Interviewer: The target is an extracellular protein from Lactiplantibacillus fabifermentans, possibly just one domain of it: MRKRWWLLGLLVVILGLGWLGYDHIYLESDNHATQMIDTQLNTAVKSSHHTDLLKLAKDTKTEQFIRKIPKNAQFSETSGFQGGSKHDGLYVTAIDHHTIDLDVEQTGRTTWRVTKISVRS

The starting minibinder is: MKIKLTRKQKAEIAGFFFRPLNDIIRRYYKRYGRGGEDEIMKIVNPHAKIMVDILLEAGIDEEDVEEILDEFYLRVDYVLEKLRQ

Co-folded model of the target and the binder:
Amino acid sequence: MRKRWWLLGLLVVILGLGWLGYDHIYLESDNHATQMIDTQLNTAVKSSHHTDLLKLAKDTKTEQFIRKIPKNAQFSETSGFQGGSKHDGLYVTAIDHHTIDLDVEQTGRTTWRVTKISVRS
Amino acid sequence: MKIKLTRKQKAEIAGFFFRPLNDIIRRYYKRYGRGGEDEIMKIVNPHAKIMVDILLEAGIDEEDVEEILDEFYLRVDYVLEKLRQ
């Protein structure tokens, strides 16, 4: 009986599933995306009177919300990818106790750009 | 219920359960267009019910489960809205 060969067969399967770490590249990209998104948002909120953040507002409700954000507020709790496509995807973040929906475009293999934001009620 | 979740945790859980549906919804819509949305919801709704059952069994507060369910359907609506464009 070849019990040791069965364990080697299992190891080969585990190493083959380690090639599924290619799918972990997706998860690692998501962490990188959230870091880039956080940086973009927190840079924009620091602009004079939030002007760079106002450019991203999807609607008037969001525009009015942005004008009321405290000067020292920061975006936090930015999620990974939530749905859509790589070129037009949903991410979620929070600022000043409000949940913010993000439209995000993947502009390159390792680059993402926030295109629109919207505040939830 | 004994488990309370943060806003980020609720969003991530909703995204985790929604993620397998993202490609299914897009493939179904590409094949059938807007006429396929009823059939899409026949897939989506049972998946959402399984999610709710799992979360309640795990001991998550009912109010938080309700918020996760709302977050889940927001992702469904987002994807469908983008496909309709």
């Amino acid at each position: 009986m070849r019990k040791r060969w069965w364990l080697l067969g299992l190891l080969v399967v585990i190493l083959g599933l380690g090639w599924l770490g290619y799918d972990h590249i997706y998860l690692e990209s998501d962490n990188h995306a959230t870091q880039m998104i956080d940086t973009q948002l927190n840079t924009a909120v620091k602009s004079s009177h939030h002007t760079d953040l106002l450019k991203l507002a999807k609607d008037t409700k969001t525009e009015q919300f942005i004008r009321k954000i405290p000067k020292n507020a920061q975006f936090s709790e930015t999620s990974g990818f939530q749905g859509g496509s790589k070129h037009d995807g949903l991410y979620v973040t929070a600022i000043d106790h409000h949940t913010i929906d993000l439209d995000v475009e993947q502009t390159g293999r390792t680059t993402w750009r926030v295109t629109k934001i919207s505040v939830r009620s | 219920m004994k488990i309370k979740l943060t806003r980020k945790q609720k969003a991530e859980i909703a995204g985790f359960f929604f993620r397998p549906l993202n490609d299914i919804i897009r493939r179904y819509y590409k094949r059938y267009g807007r006429g396929g949305e009823d059939e899409i919801m026949k897939i989506v709704n049972p998946h959402a019910k399984i999610m709710v059952d799992i979360l309640l069994e795990a001991g998550i507060d009912e109010e938080d489960v309700e918020e996760i369910l709302d977050e889940f359907y927001l992702r469904v609506d987002y994807v469908l809205e983008k496909l309709r464009q």

Designer: Every structure and outcome here comes from computational prediction, not from laboratory measurement.

Interviewer: The first candidate is E12->T. Binder E12, in helix 1, rests against target S79 and hydrogen-bonds to the G80 backbone.

Designer: It is predicted to weaken binding, so the starting design stays. The model cannot place this binder reliably. Threonine may be a poor replacement for a carboxylate accepting a backbone hydrogen bond.

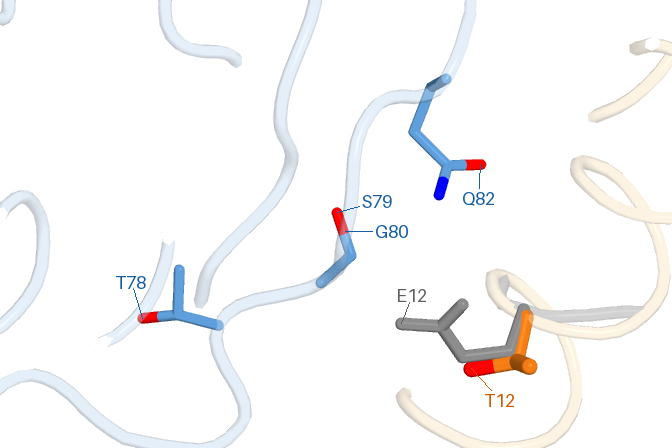
E12->T overlaid on the earlier pose near target S79 and G80, with the old side chain gray, the new one orange and target residues blue. Only one of the repeated predictions is pictured each time, with dashes for its possible hydrogen bonds; some don't hold up in repeat predictions, and the text doesn't count them.

Interviewer: What about E12->Y with A11->G? Binder A11 only grazes target Q82.

Designer: The modelled interface deteriorates, and the pair is dropped. The pose is again uncertain. Losing the carboxylate could be responsible, but so could glycine loosening the helix.

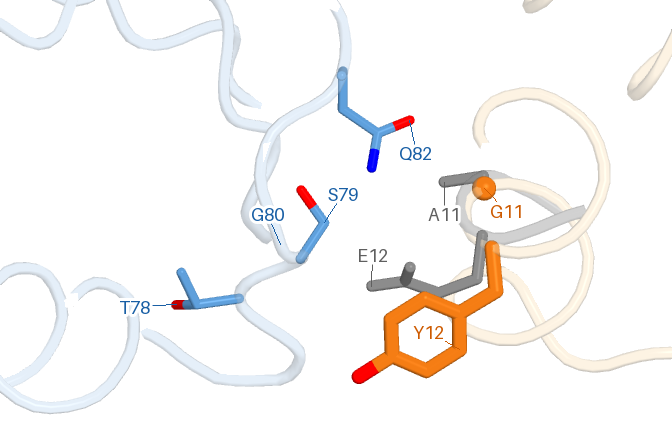
E12->Y and A11->G overlaid on the earlier pose near target S79, G80 and Q82.

Interviewer: In helix 3, binder E71 forms a salt bridge with target R120. What does E71->K do?

Designer: It is predicted to diminish binding, so E71 stays. No dependable pose emerges, plausibly because attraction to the arginine becomes repulsion.

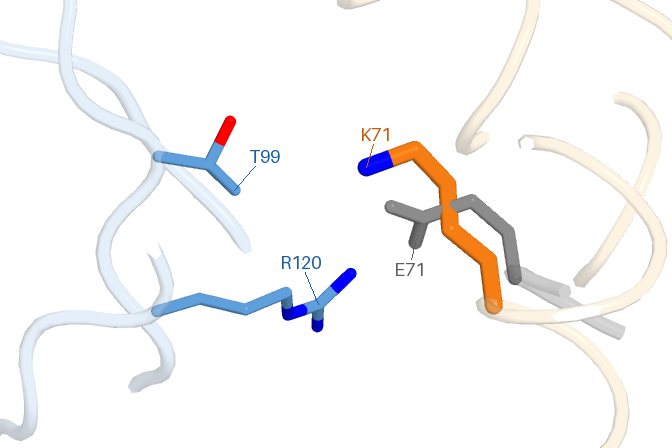
E71->K beside target T99 and R120.

Interviewer: And N22->V? This helix 1 asparagine lies against target G83 and G84, hydrogen-bonding to the G84 backbone.

Designer: Predicted binding weakens, and N22 is retained. The binder's placement is unclear, but valine's side chain cannot hydrogen-bond, which probably matters beside an exposed glycine backbone.

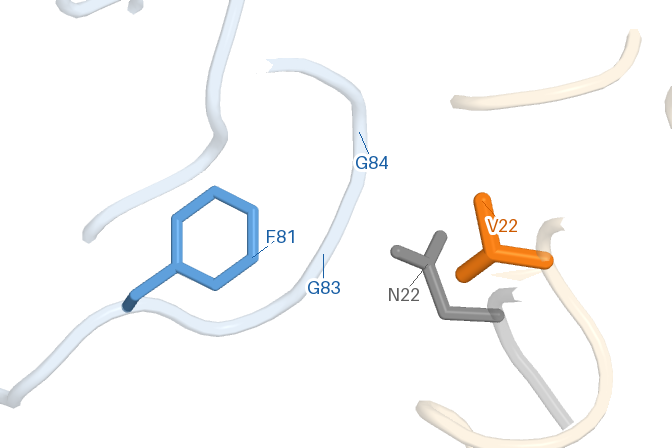
N22->V near target F81, G83 and G84.

Interviewer: Next come E57->K and L74->H. Binder E57, in helix 2, has no stable target contact, while L74, in helix 3, brushes target R120.

Designer: The modelled interface improves, making this the best design so far. H74 hydrogen-bonds to target D101 and sits against both D101 and R120, while binder Y78 gains a hydrogen bond to target D88. K57 still makes no lasting contact. Histidine seems the likelier cause, since it suits that charged patch, but neither substitution is tested alone.

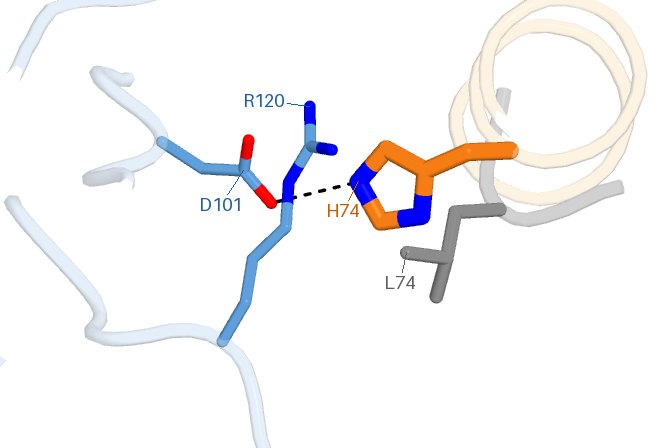
L74->H beside target D101 and R120.

Interviewer: On that new design, how does R19->F fare? Binder R19, in helix 1, skims target Y26 and F81.

Designer: It is predicted to weaken binding and is discarded. F19 settles against target Y26, but binder E12 loses its hydrogen bond to target G80. The aromatic contact may come at the expense of a more useful one.

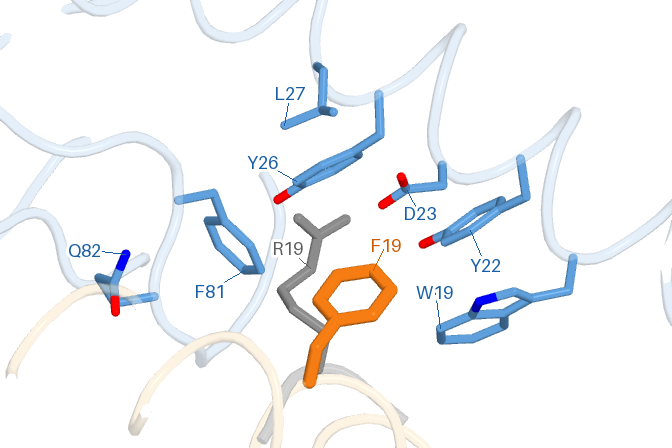
R19->F near target Y22, Y26 and F81.

Interviewer: Consider R7->K with N22->R. Binder R7, in helix 1, forms a salt bridge with target E77, and N22 holds the target's G83 and G84.

Designer: Predicted binding falls sharply, so neither is kept. There is no trustworthy pose. Arginine may be too long for the glycine loop, or lysine may hold E77 less well.

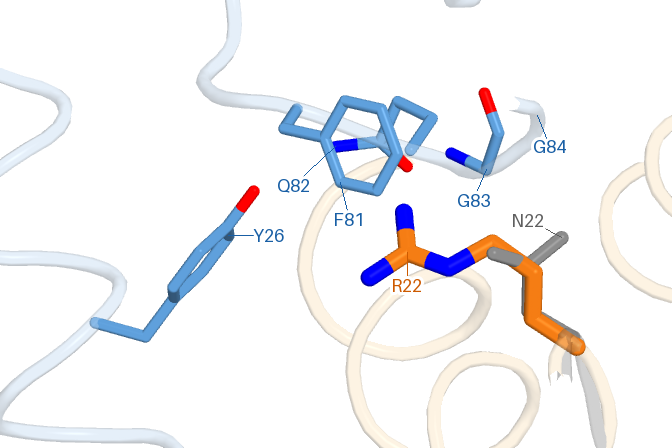
N22->R overlaid on the earlier pose near target Q82, G83 and G84.

Interviewer: What about A11->Q, where the binder's alanine hardly reaches target Q82?

Designer: This is predicted to boost binding greatly and becomes the best design so far. Q11 reaches V92 on a target strand, although binder Y78 loses its bond to target D88. The longer side chain probably fills space that alanine leaves empty.

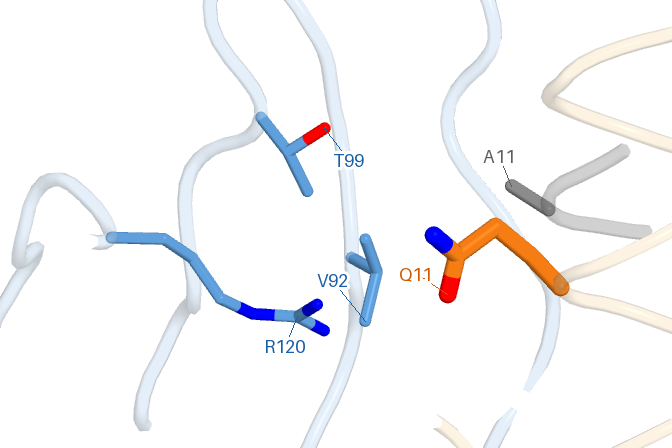
A11->Q near target V92, T99 and R120.

Interviewer: Then E12->N, replacing the binder glutamate that meets target S79 and G80?

Designer: The modelled interface deteriorates, so E12 remains. N12 touches target Y22 instead, and binder K8 leaves target E77. A neutral amide apparently cannot hold the loop as the carboxylate does.

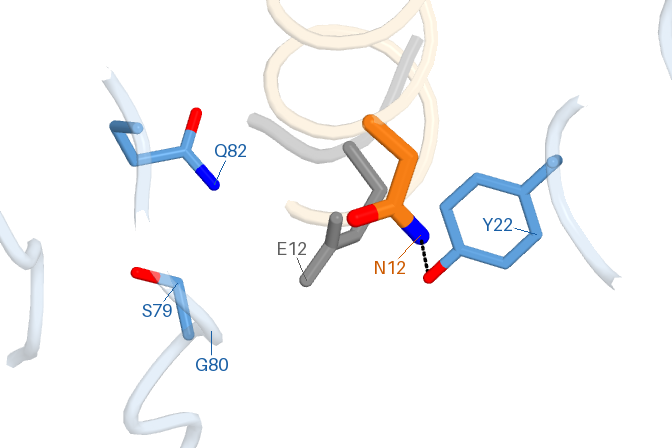
E12->N near target Y22, S79 and G80.

Interviewer: Binder Y78, in helix 3, lies against target G89 and L90 and hydrogen-bonds to D103 and the G89 backbone. What happens with Y78->E?

Designer: It is predicted to diminish binding severely and is rejected. The model finds no convincing arrangement. Glutamate removes the ring and would put negative charge near target D103, and both probably hurt.

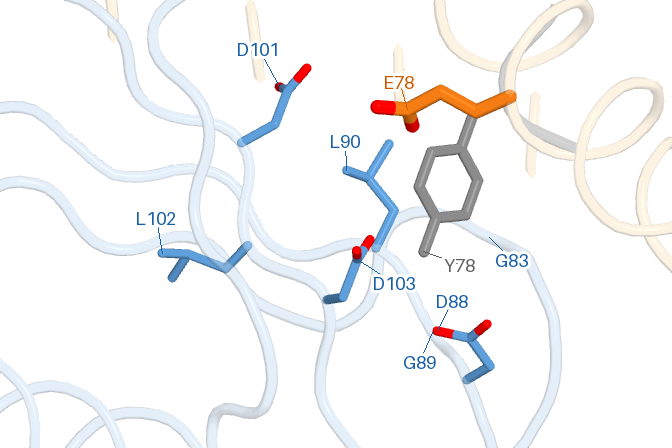
Y78->E overlaid on the earlier pose near target G89, L90 and D103.

Interviewer: And R75->T? This helix 3 arginine touches and hydrogen-bonds to target Q82, with target R120 nearby.

Designer: The modelled interface improves substantially, and this is now the best design so far. T75 nestles against target Q82 and L90. Binder Q11 gains contact and a hydrogen bond with Q82, and binder F18 meets target G83. A compact residue probably relieves repulsion from R120 and leaves room for Q11.

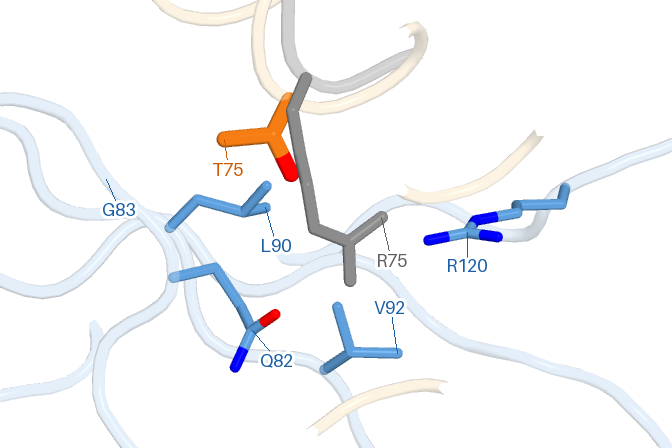
R75->T among target Q82, L90 and R120.

Interviewer: Binder R7 now holds target E77 through a salt bridge and a backbone hydrogen bond. What does R7->E do?

Designer: Predicted binding weakens, so R7 stays. E7 has no persistent contact, as might be expected of two acids facing each other. New contacts from binder F16, R19 and P20 apparently fail to compensate.

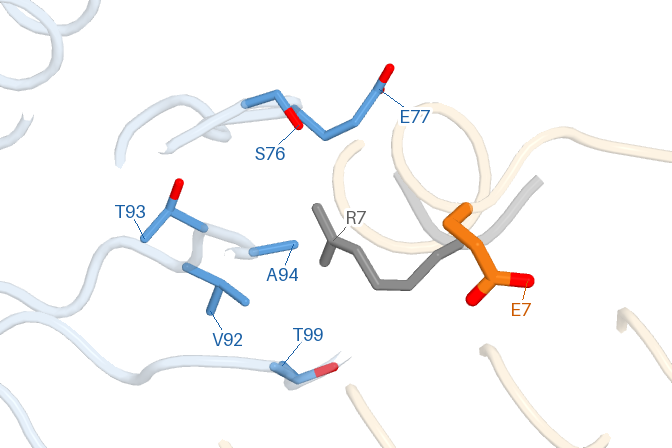
R7->E near target E77, A94 and T99.

Interviewer: How about E12->L with F18->L? Binder E12 meets target S79 and G80, and F18, also in helix 1, covers target G83.

Designer: The pair is predicted to diminish binding and is set aside. L12 contacts target L27 instead of the loop, L18 only brushes target Q82, and binder K8 leaves target E77. Either the lost carboxylate or the lost ring could explain it.

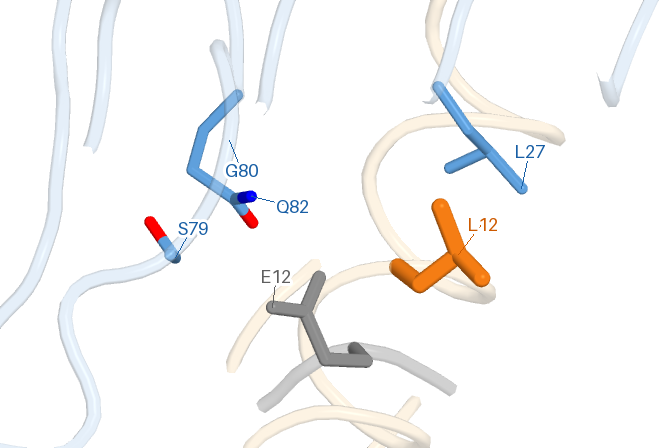
E12->L near target L27, S79 and G80.

Interviewer: What if R7->L replaces the binder's arginine at target E77?

Designer: The modelled interface deteriorates, and arginine is kept. L7 merely grazes target E77, A94 and T99. Binder Q11 loses target Q82 and binder E12 loses its contact with target S79, suggesting that R7 helps position the helix.

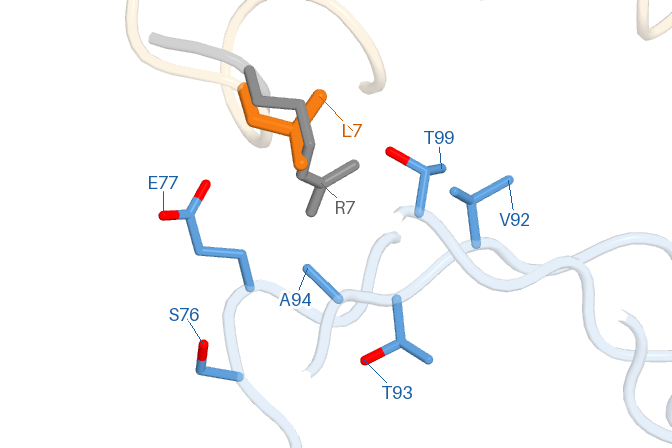
R7->L near target E77, A94 and T99.

Interviewer: And R7->H, at that same contact with target E77?

Designer: It is predicted to weaken binding and is not adopted. H7 makes only glancing contact with target E77 and T99. Histidine is shorter and mostly uncharged, so it probably cannot reproduce arginine's grip.

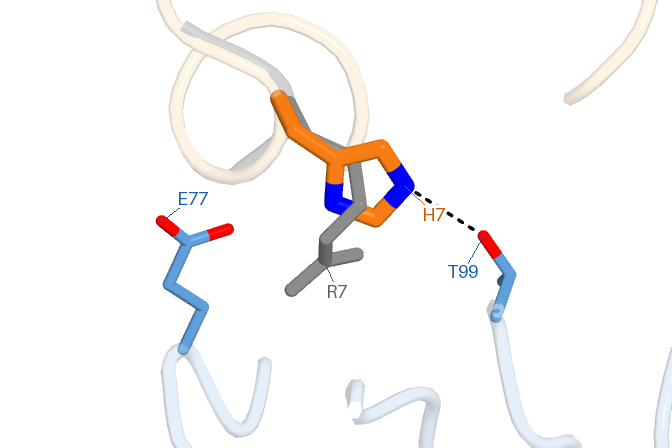
R7->H near target E77 and T99, with the old binder overlaid on the new pose.

Interviewer: What about E12->D, at the binder's contact with target S79 and G80?

Designer: Predicted binding is essentially unchanged, and the best design so far keeps E12. D12 preserves both the S79 contact and the G80 backbone bond. Given the other variants here, the carboxylate seems to matter more than the length.

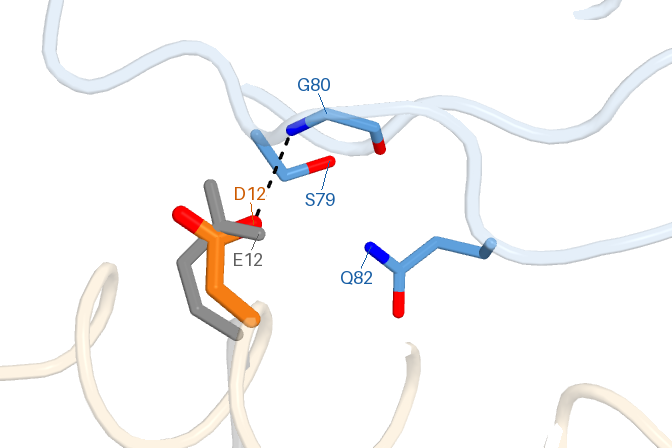
E12->D beside target S79, G80 and Q82.

Interviewer: Take R7->K with E71->R. These binder residues form salt bridges with target E77 and R120, respectively.

Designer: Together they are predicted to diminish binding, so neither carries forward. K7 scarcely reaches target E77 and H97, while R71 puts positive charge near target R120. Both bridges disappear, and their costs cannot be separated.

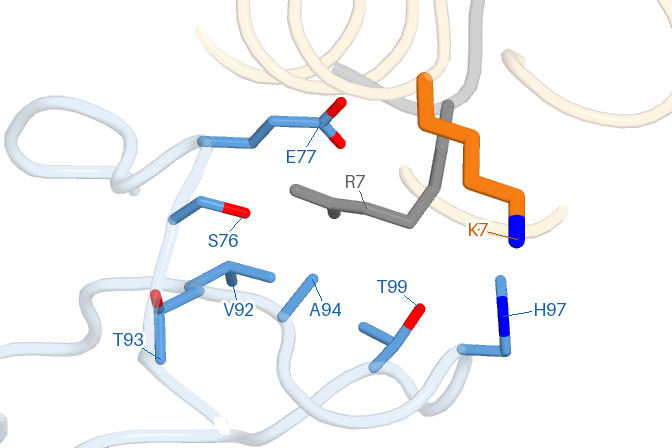
R7->K near target E77, H97 and T99.

Interviewer: And N22->V with K82->E? Binder N22 meets target G83 and bonds to the G84 backbone. Binder K82, in helix 3, forms salt bridges with target D88 and D103, close to target K58.

Designer: The modelled interface deteriorates badly, and both are rejected. V22 just brushes target G84, and E82 only skims target G84, S85 and D88. Binder Q11 also loses its bond to target Q82. Reversing the charge beside two aspartates probably hurts, but N22->V is already unfavorable alone in the starting design.

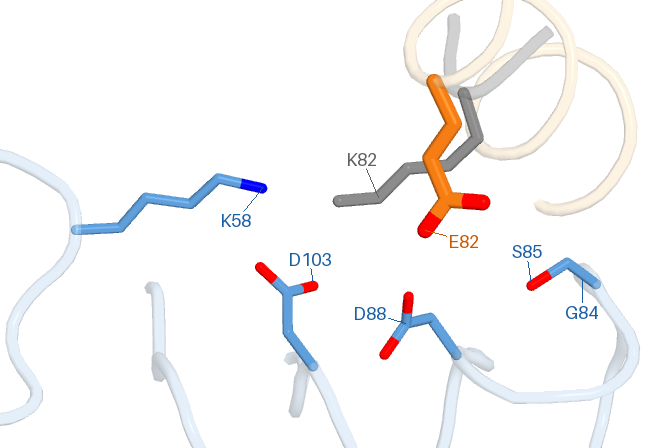
K82->E near target K58, D88 and D103.

Interviewer: What does T75->L do, where the binder's threonine fits against target Q82 and L90?

Designer: It is predicted to weaken binding, so T75 stays. L75 has only light contact with those residues, binder F18 leaves target G83, and binder Y78 loses its close fit against target D103. Like arginine, leucine may be too bulky here.

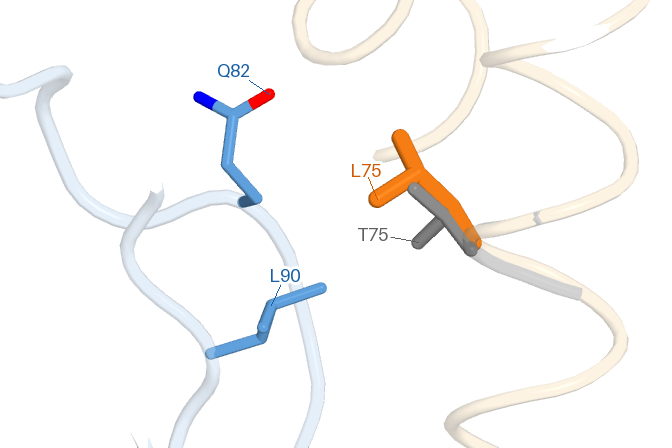
T75->L beside target Q82 and L90, with the old binder overlaid on the new pose.

Interviewer: Which design is best overall?

Designer: The one carrying A11->Q, E57->K, L74->H and R75->T. Its interface is confidently modelled, and it is predicted to bind far more strongly than the start. Its sequence is: MKIKLTRKQKQEIAGFFFRPLNDIIRRYYKRYGRGGEDEIMKIVNPHAKIMVDILLKAGIDEEDVEEILDEFYHTVDYVLEKLRQ

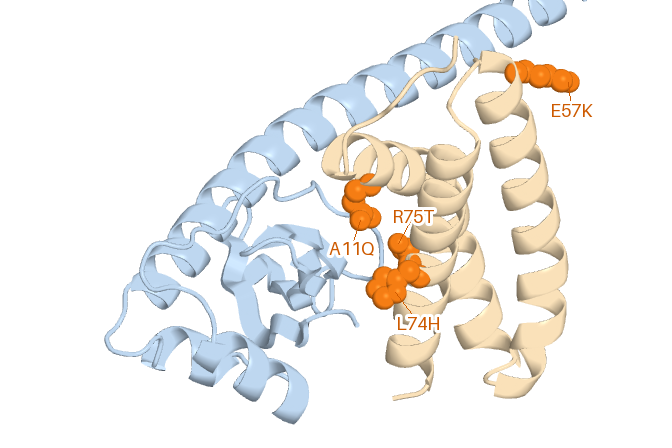
The final complex, with the target pale blue, the binder pale orange and side chains that differ from the start as orange spheres.

Interviewer: What does this target want from a binder?

Designer: The predictions favor a helix 1 that follows the target loop from E77 to G84. That means arginine at binder position 7 for target E77, glutamine at 11 for Q82 and V92, an acid at 12 for S79 and G80, and asparagine at 22 for the G84 backbone.

In helix 3, they favor glutamate at binder position 71 for target R120, compact threonine at 75 for Q82 and L90, and tyrosine at 78 for G89, L90 and D103. Binder H74 at target D101, K82 at D88 and D103, and F18 at G83 also look useful, though none is tested alone.

They argue against reversing the charges in salt bridges, putting bulk at binder position 75, and trading polar contacts with the target's loop backbone for hydrophobic side chains.